# Side-chain choices in a minibinder against Ureaplasma NifU

The target is the nitrogen fixation protein NifU from Ureaplasma: MALSKDPLVLRSIIMEHYERPKYKLNQQQIEQLANHLTKHNKTESCIDDITIHLILENEMIKEVYFSGTGCAIATSSTDIICSSVLNSSIDQALNIIDNYLKMVSGDQYSEDHLNELIAFYNVKNQPNRIKCATIGIKTLKECLIDGR

The starting minibinder has 84 residues: PFDITRMARELIRNPDEGFVERFRRQAREMIEAHRRGETGLSREEFIEELRRFIDLVLDPFIDNPELNEEIEAVQEEVMEEVEQ

In silico complex, binder last:
């Protein structure tokens, strides 16, 4: 079923991924991970503090998670991007990430493979929210580039 | 303490004409409950809880920047009040 741009649906997506993230780990879960790549970023305000945990196998994303703290936009966008890139190649994941970043910056983008990331399509009209909407996704991009 | 996730979810379901005033009222009720000692939170713990509530109300309205600006104005107002 195609994702609706109904504001109520989009707000529900954000809250669901904030309240019940599927890819967020606590400290105990992080300690149980095999050796993995990490990348960490936080905003200057220190509200968002996101760490990506990545396991690659043959240039495929075998496992991807995040930990830390963030606002609803930072947490939900990071949870959704983890879901979107799991079991894809590094190149496929980078294409999704770059297309998302175009969307939130107001550049031309394709909705292909964005799925629930469409919940953030109006971020381009809210400059004060762009940092929240991009911190996790940019951190994942950095982690993927380091893992090549 | 407060169930800020449920409170925010209830507010953001109906972003009608009275939404900003209902948000302001809810935030002020939280402040008054804290001043009466009803929260069991330290000052620092309460400020963090209030900030998280405001973020939960603010963030889902990325589709409505005009409303988001109004919510941010209330945030500035109530955060200044609690700092006193």
């Amino acid at each position: 079923m195609a994702l609706s741009k109904d504001p109520l649906v989009l707000r529900s997506i954000i809250m669901e991924h904030y309240e019940r993230p599927k890819y967020k780990l606590n400290q105990q879960q992080i300690e149980q991970l095999a050796n993995h790549l990490t990348k960490h970023n936080k905003t200057e305000s220190c509200i968002d503090d996101i760490t990506i945990h990545l396991i690659l196998e043959n240039e495929m994303i075998k496992e991807v998670y995040f930990s830390g703290t963030g606002c609803a936009i930072a947490t939900s966008s990071t949870d959704i991007i983890c879901s979107s890139v799991l079991n894809s190649s590094i190149d496929q994941a980078l294409n999704i990430i770059d297309n998302y970043l175009k969307m939130v910056s107001g550049d031309q983008y394709s909705e292909d493979h964005l799925n629930e990331l469409i919940a953030f399509y109006n971020v381009k009209n809210q400059p004060n929210r762009i940092k929240c909407a991009t911190i996790g996704i940019k951190t994942l991009k950095e982690c993927l580039i380091d893992g090549r | 303490p407060f169930d800020i996730t449920r409170m925010a979810r209830e507010l953001i379901r109906n972003p009608d004409e009275g939404f900003v005033e209902r948000f302001r009222r809810q935030a002020r009720e939280m402040i008054e409950a804290h001043r009466r000692g009803e929260t069991g939170l330290s000052r620092e713990e309460f400020i963090e809880e209030l900030r998280r509530f405001i973020d939960l109300v603010l963030d889902p309205f990325i589709d409505n920047p005009e409303l988001n600006e109004e919510i941010e104005a209330v945030q500035e107002e109530v955060m200044e009040e609690v700092e006193q």

On the target, one side of the site is a helix carrying R11, I14, M15, Y18 and E19. Beside it lie A72 and I73, then a stretch running from N122 to R129. The binder meets this surface with helices 1 and 3, the loop after helix 3, and part of helix 4.

All structures and changes in binding described here come from computation, not experiment. Each design is made from the best one so far, called the parent, and compared with it.

## Helix 3 and its neighbors

The first design combines P15R, in a loop, with R52A in helix 3. Both original residues are peripheral: P15 grazes target R11, and R52 grazes target Y18, T69 and G70. It scores below the parent and is dropped. No reliable bound arrangement emerges, and such faint contacts do not explain the loss.

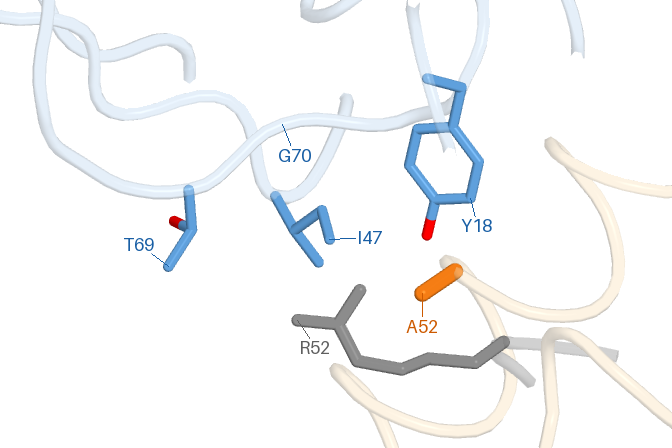
R52A near target Y18, I47, T69 and G70, with the old side chain gray, the new one orange and target residues blue. Only one of the repeated predictions is pictured each time, with dashes for its possible hydrogen bonds; some don't hold up in repeat predictions, and the text doesn't count them.

Next come I12M in helix 1, P60L in helix 3 and N68F in helix 4. I12 rests on target M15, P60 on target R11 and M15, and N68 hardly reaches target Q126. The predicted effect is strongly positive, making this the parent.

M12 now meets target R11, while F68 lies against target Q126 and R129. L60 keeps proline's partners, adds target I14 and forms a backbone hydrogen bond to target R11. Fuller nonpolar packing probably outweighs the loss of backbone hydrogen bonds from binder F61 and I62 to target Q126, though no single substitution can take the credit.

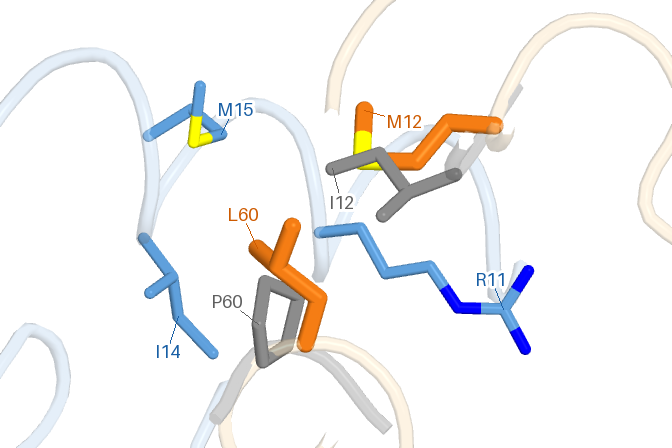
P60L and I12M with target R11, I14 and M15.

R9K, D59H and L60F alter that leucine and two charged residues. R9 forms a salt bridge with target E19, while D59 forms one with target R129 and hydrogen bonds to the backbone of target A72. The design underperforms heavily in silico and has no dependable pose. Histidine probably cannot replace a carboxylate that serves both a backbone and an arginine, although the other substitutions may contribute.

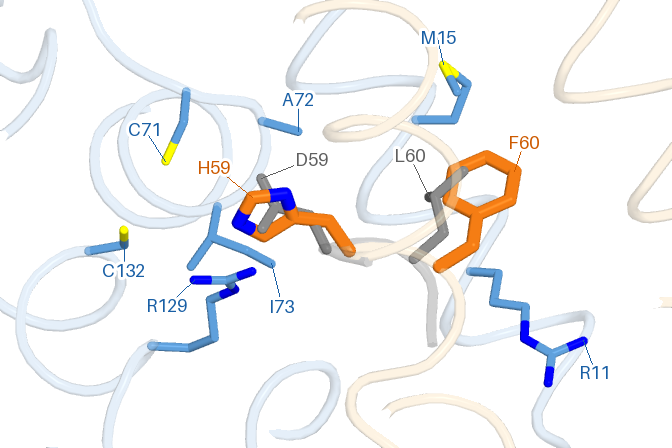
D59H and L60F with target R11, M15, A72, I73 and R129.

Another design makes R13Q, L60P and E72R. R13 has no lasting partner, L60 covers target R11, I14 and M15, and E72 hydrogen bonds to target N128. It scores far below the parent, with no convincing placement. Restoring proline presumably gives up leucine's packing, and the charge reversal at binder position 72 may be unwelcome near target R129.

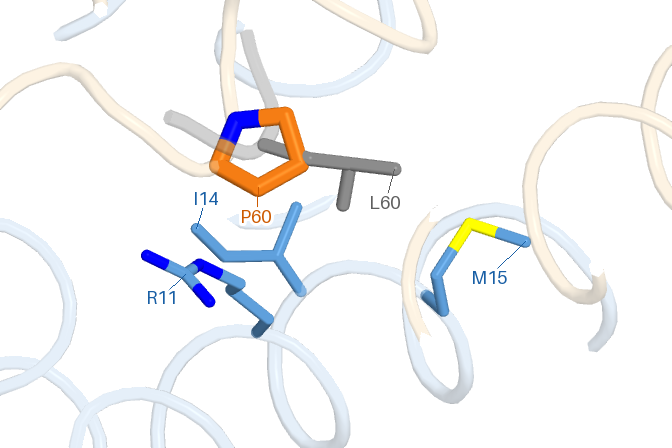
L60P, laid onto the parent's pose, with target R11, I14 and M15.

L60Y changes the same leucine, together with P65V in helix 4, where proline leans on target N125. The predicted effect is strongly negative. Y60 retains target R11 and M15 but misses I14, V65 makes only glancing contact, and binder M12 loses target R11. A plausible reading is that the long, flat ring cannot settle where leucine does.

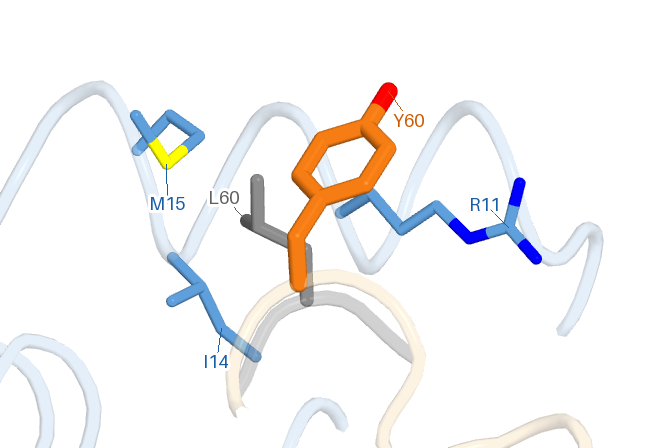
L60Y with target R11, I14 and M15.

## The N-terminal edge

P1N and T5F change the binder's first residue, which has no steady target contact, and a helix 1 threonine that touches target M15 and hydrogen bonds to target E19. The design scores about level with the parent and is not kept. F5 adds packing on target Y18 but gives up the hydrogen bond, possibly an even trade, though contacts also shift elsewhere.

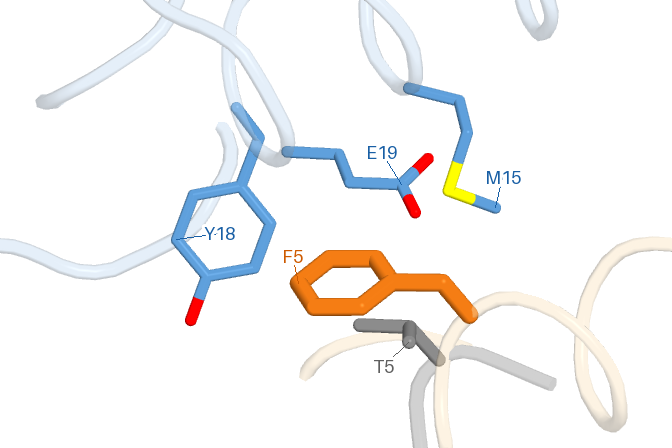
T5F with target M15, Y18 and E19.

P1Q and A27G, the latter in helix 2, both replace residues without a regular target partner. This design underperforms in silico. Neither new residue engages the target, so contacts offer no explanation. Glycine may destabilize the helix by making its backbone more flexible.

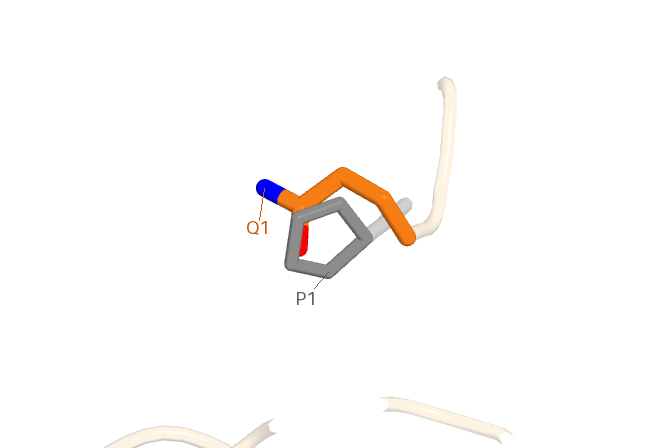
P1Q, with no target residue close enough to draw.

## The loop after helix 3 and the surrounding helices

R9W, D59I and I62D come together. R9 and D59 form salt bridges with target E19 and R129 respectively, and the loop residue I62 nestles among target I73, F120, V123, Q126 and R129. The result is far below the parent, and the complex cannot be modelled reliably. Removing both salt bridges and putting a charge into a largely nonpolar recess could each be costly.

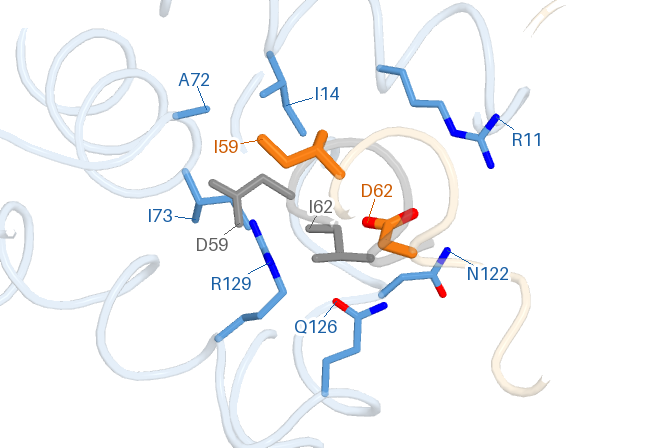
I62D and D59I with target I14, A72, I73, Q126 and R129.

F61M, I62M and F68Y replace that isoleucine and two phenylalanines, F61 lying on target R11 and F68 on target Q126 and R129. In silico, the design underperforms by a wide margin. M61 only skims the target, M62 loses target F120 and R129, and Y68 gains a hydrogen bond to target R129. Flexible methionines may pack less firmly than the ring and branched side chain they replace.

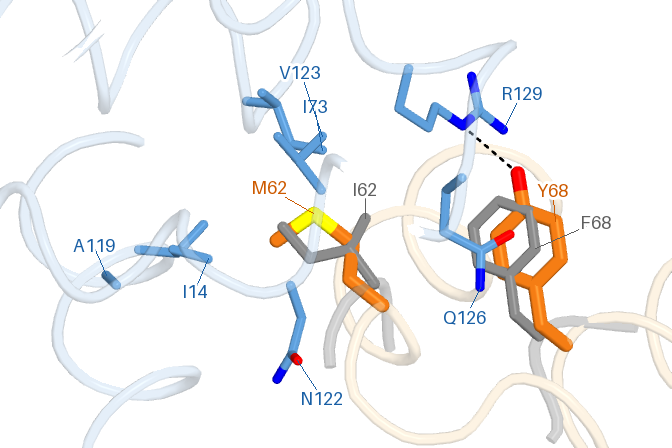
I62M and F68Y with target I73, V123, Q126 and R129.

F68Y is then paired with P15V. In the parent, P15 touches target L8 and F68 covers target Q126 and R129. The predicted effect is roughly neutral, and the parent stays. V15 brushes target R11, while Y68 keeps both partners and hydrogen bonds to target R129. Tyrosine thus seems tolerated, which points to the methionines as the likelier cause of the previous loss.

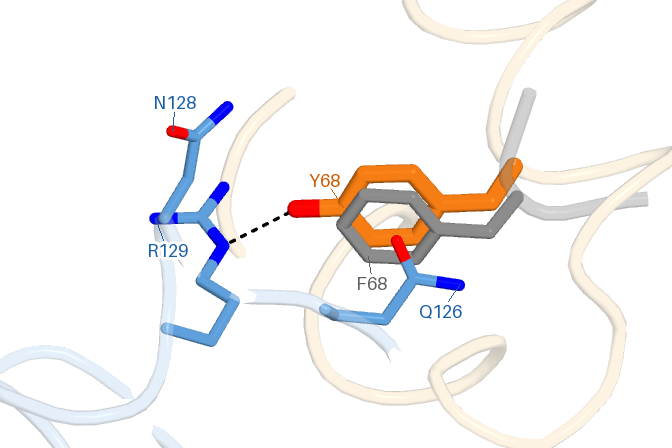
F68Y with target Q126, N128 and R129.

## The face along the target helix and its rim

T5H, D55W and L60T affect T5's hydrogen bond to target E19, D55's salt bridge from helix 3 to target R129, and L60's packing on target R11, I14 and M15. The design scores far below the parent and yields no trustworthy pose. Threonine is shorter than leucine and less suited to a helix, but the missing salt bridge could matter too.

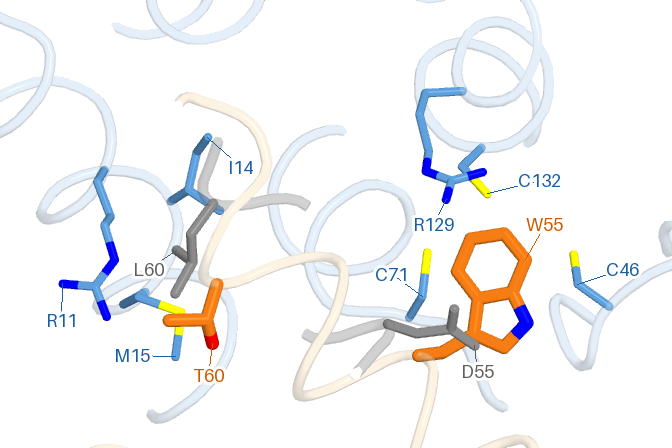
D55W and L60T with target R11, I14, M15, C71 and R129.

T5F returns alongside F19L in helix 2 and E69N in helix 4. Of the old residues, only T5 consistently touches the target, at M15 and E19. This design outperforms the parent in silico, and all three substitutions carry forward.

F5 spans target M15, Y18 and E19, and binder M12 picks up target L8. Binder L19 and N69 make no steady contact. Since T5F brings no gain when paired with P1N, the ring alone is an unconvincing explanation. Altered packing within the binder or removal of a charge may contribute.

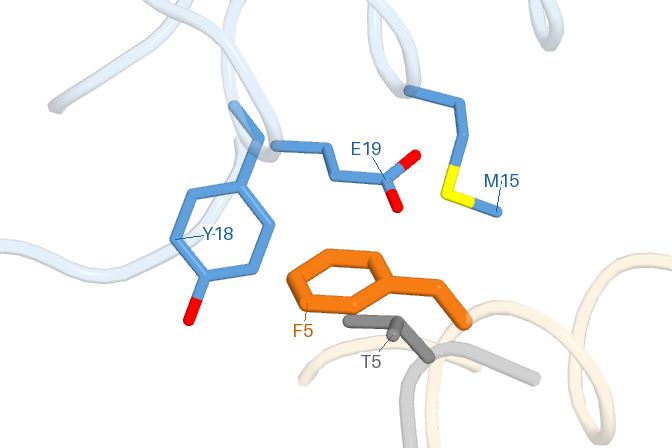
T5F beside target M15, Y18 and E19.

L58A in helix 3 is combined with P65R and E83L in helix 4. L58 and P65 just reach target R129 and Q126 respectively, and E83 has no stable partner. The prediction is essentially unchanged, so the parent remains. A58 and R65 stay marginal and L83 finds no partner, suggesting that these side chains carry little of the interface.

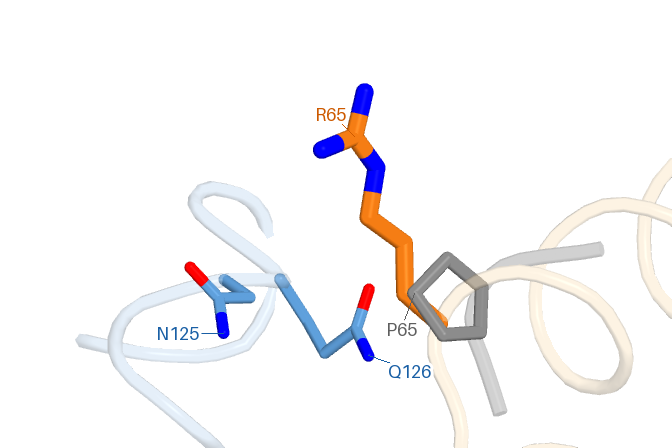
P65R with target N125 and Q126.

R52I and L60Y both fall in helix 3, where R52 brushes target Y18 and L60 sits on target R11, I14 and M15. The predicted effect is large and negative, with no credible bound model. Both designs containing Y60 therefore fare badly with different companions, which strengthens the case against tyrosine without isolating it.

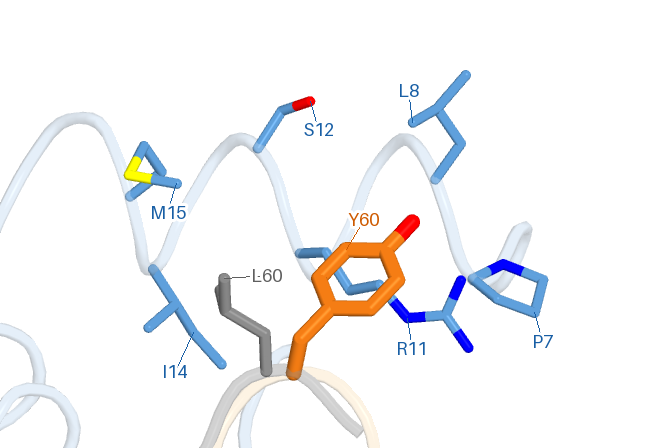
L60Y, laid onto the parent's pose, with target L8, R11, I14 and M15.

F5R and R52W replace the ring lying across target M15, Y18 and E19 and the arginine at the edge of target Y18. The design performs on a par with the parent in silico and is set aside. R5 keeps target M15 and E19, and W52 reaches target I47. Arginine's long aliphatic stem may substitute for part of the ring's packing.

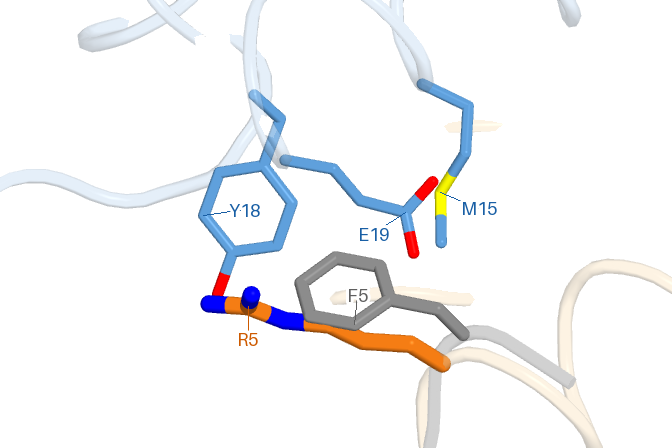
F5R with target M15, Y18 and E19.

## Along helix 3 and into the loop

F61Q and I62Q put amides where F61 touches target R11 and I62 touches target I73, V123 and Q126. The design scores far below the parent. Q61 hydrogen bonds to target R11, Q62 to the backbone of target A119, and both bond through their own backbones to target Q126. The original packing disappears, however. New hydrogen bonds probably repay little of that loss, since polar groups must give up water to form them.

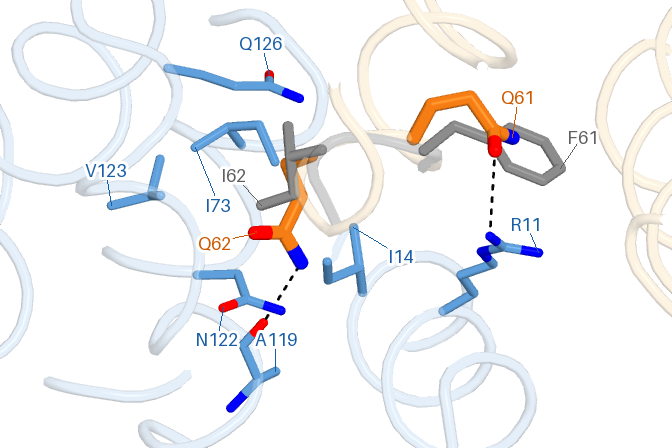
I62Q and F61Q with target R11, I73, A119, V123 and Q126.

L60Q, F61Y and E72Q follow. L60 packs against target R11, I14 and M15, F61 shares target R11, and E72 lightly touches target N128. The predicted effect is negative. Y61 and Q72 behave much like their predecessors, but Q60 loses target I14. As with proline and tyrosine here, missing that nonpolar contact is a likely weakness.

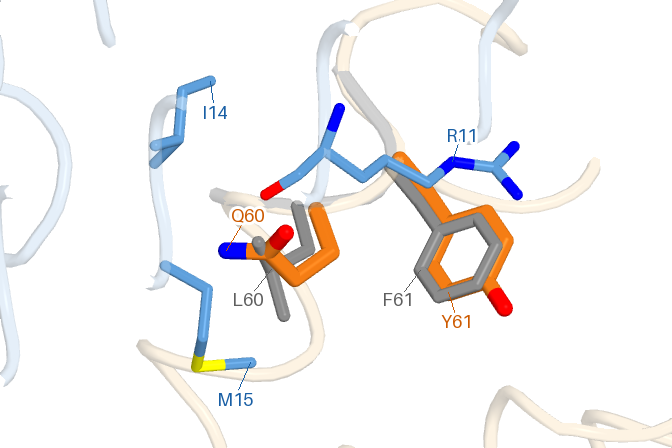
L60Q and F61Y with target R11, I14 and M15.

I62L, D63T and F68Q span the loop and helix 4. I62 contacts target I73, V123 and Q126, D63 touches target N122 and forms a salt bridge with target R11, and F68 covers target Q126 and R129. The design underperforms in silico. L62 remains well surrounded, but T63 trades the salt bridge for contact with target P7 and L10, and Q68 scarcely reaches the ring's former partners. Those losses may explain the result, so leucine itself is hard to judge.

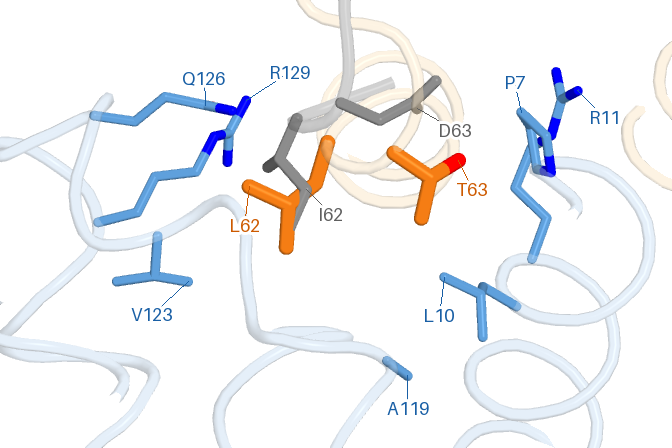
I62L and D63T with target P7, L10, R11, V123 and Q126.

R52E is paired with I71L in helix 4. R52 only skirts target Y18, and I71 has no persistent target contact. The design scores above the parent and replaces it. E52 hydrogen bonds to target Y18, while L71 still has no steady partner. Elsewhere, binder I62 regains target R129, and binder D63 swaps packing on target N122 for a backbone hydrogen bond. A carboxylate is a natural acceptor for a tyrosine hydroxyl, which may explain the gain, though an internal effect of I71L cannot be excluded.

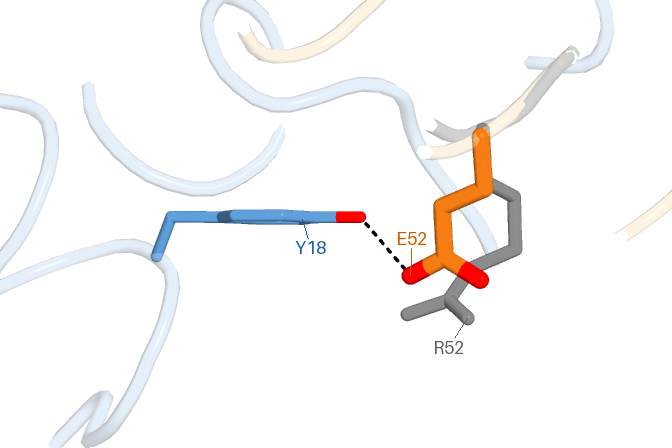
R52E with target Y18.

## The whole interface

That design is the best overall and scores far above the start. It carries T5F, I12M, F19L, R52E, P60L, N68F, E69N and I71L.

Its sequence is: PFDIFRMARELMRNPDEGLVERFRRQAREMIEAHRRGETGLSREEFIEELREFIDLVLDLFIDNPELFNELEAVQEEVMEEVEQ

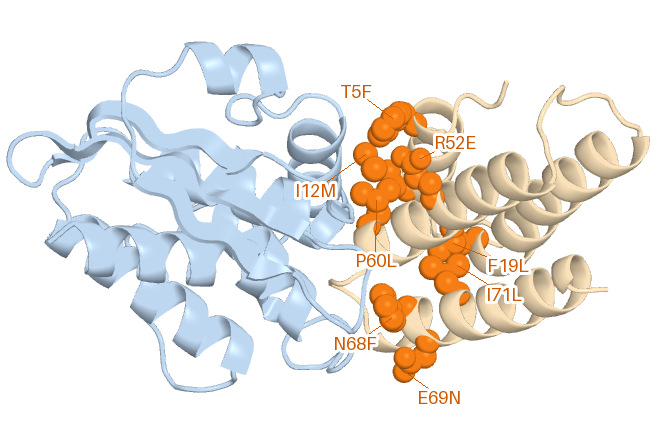
The final complex, with the target pale blue, the binder pale orange and side chains that differ from the start as orange spheres.

The predictions favor a nonpolar center: binder L60 against target R11, I14 and M15, an aromatic ring at binder position 61 on target R11, and binder I62 against target I73, V123 and Q126. On the flanks, they favor binder M12 along the target helix and an aromatic residue at binder position 68 over target Q126 and R129.

Around that center, the favored polar residues have specific partners. Binder D59 engages target R129 and the backbone of target A72 and I73. Binder R9 pairs with target E19, binder D63 with target R11, and binder E52 with target Y18. Binder positions 5, 58 and 65 appear more forgiving.

The predictions argue against aromatic, polar or proline residues at binder position 60, against methionine or glutamine at 61 and 62 together, against a charge at 62, and against giving up binder D59. Because every design changes several residues, these preferences are inferences. The most consistent is to preserve closely fitting nonpolar contacts at the center and add hydrogen bonds only where they do not displace that packing.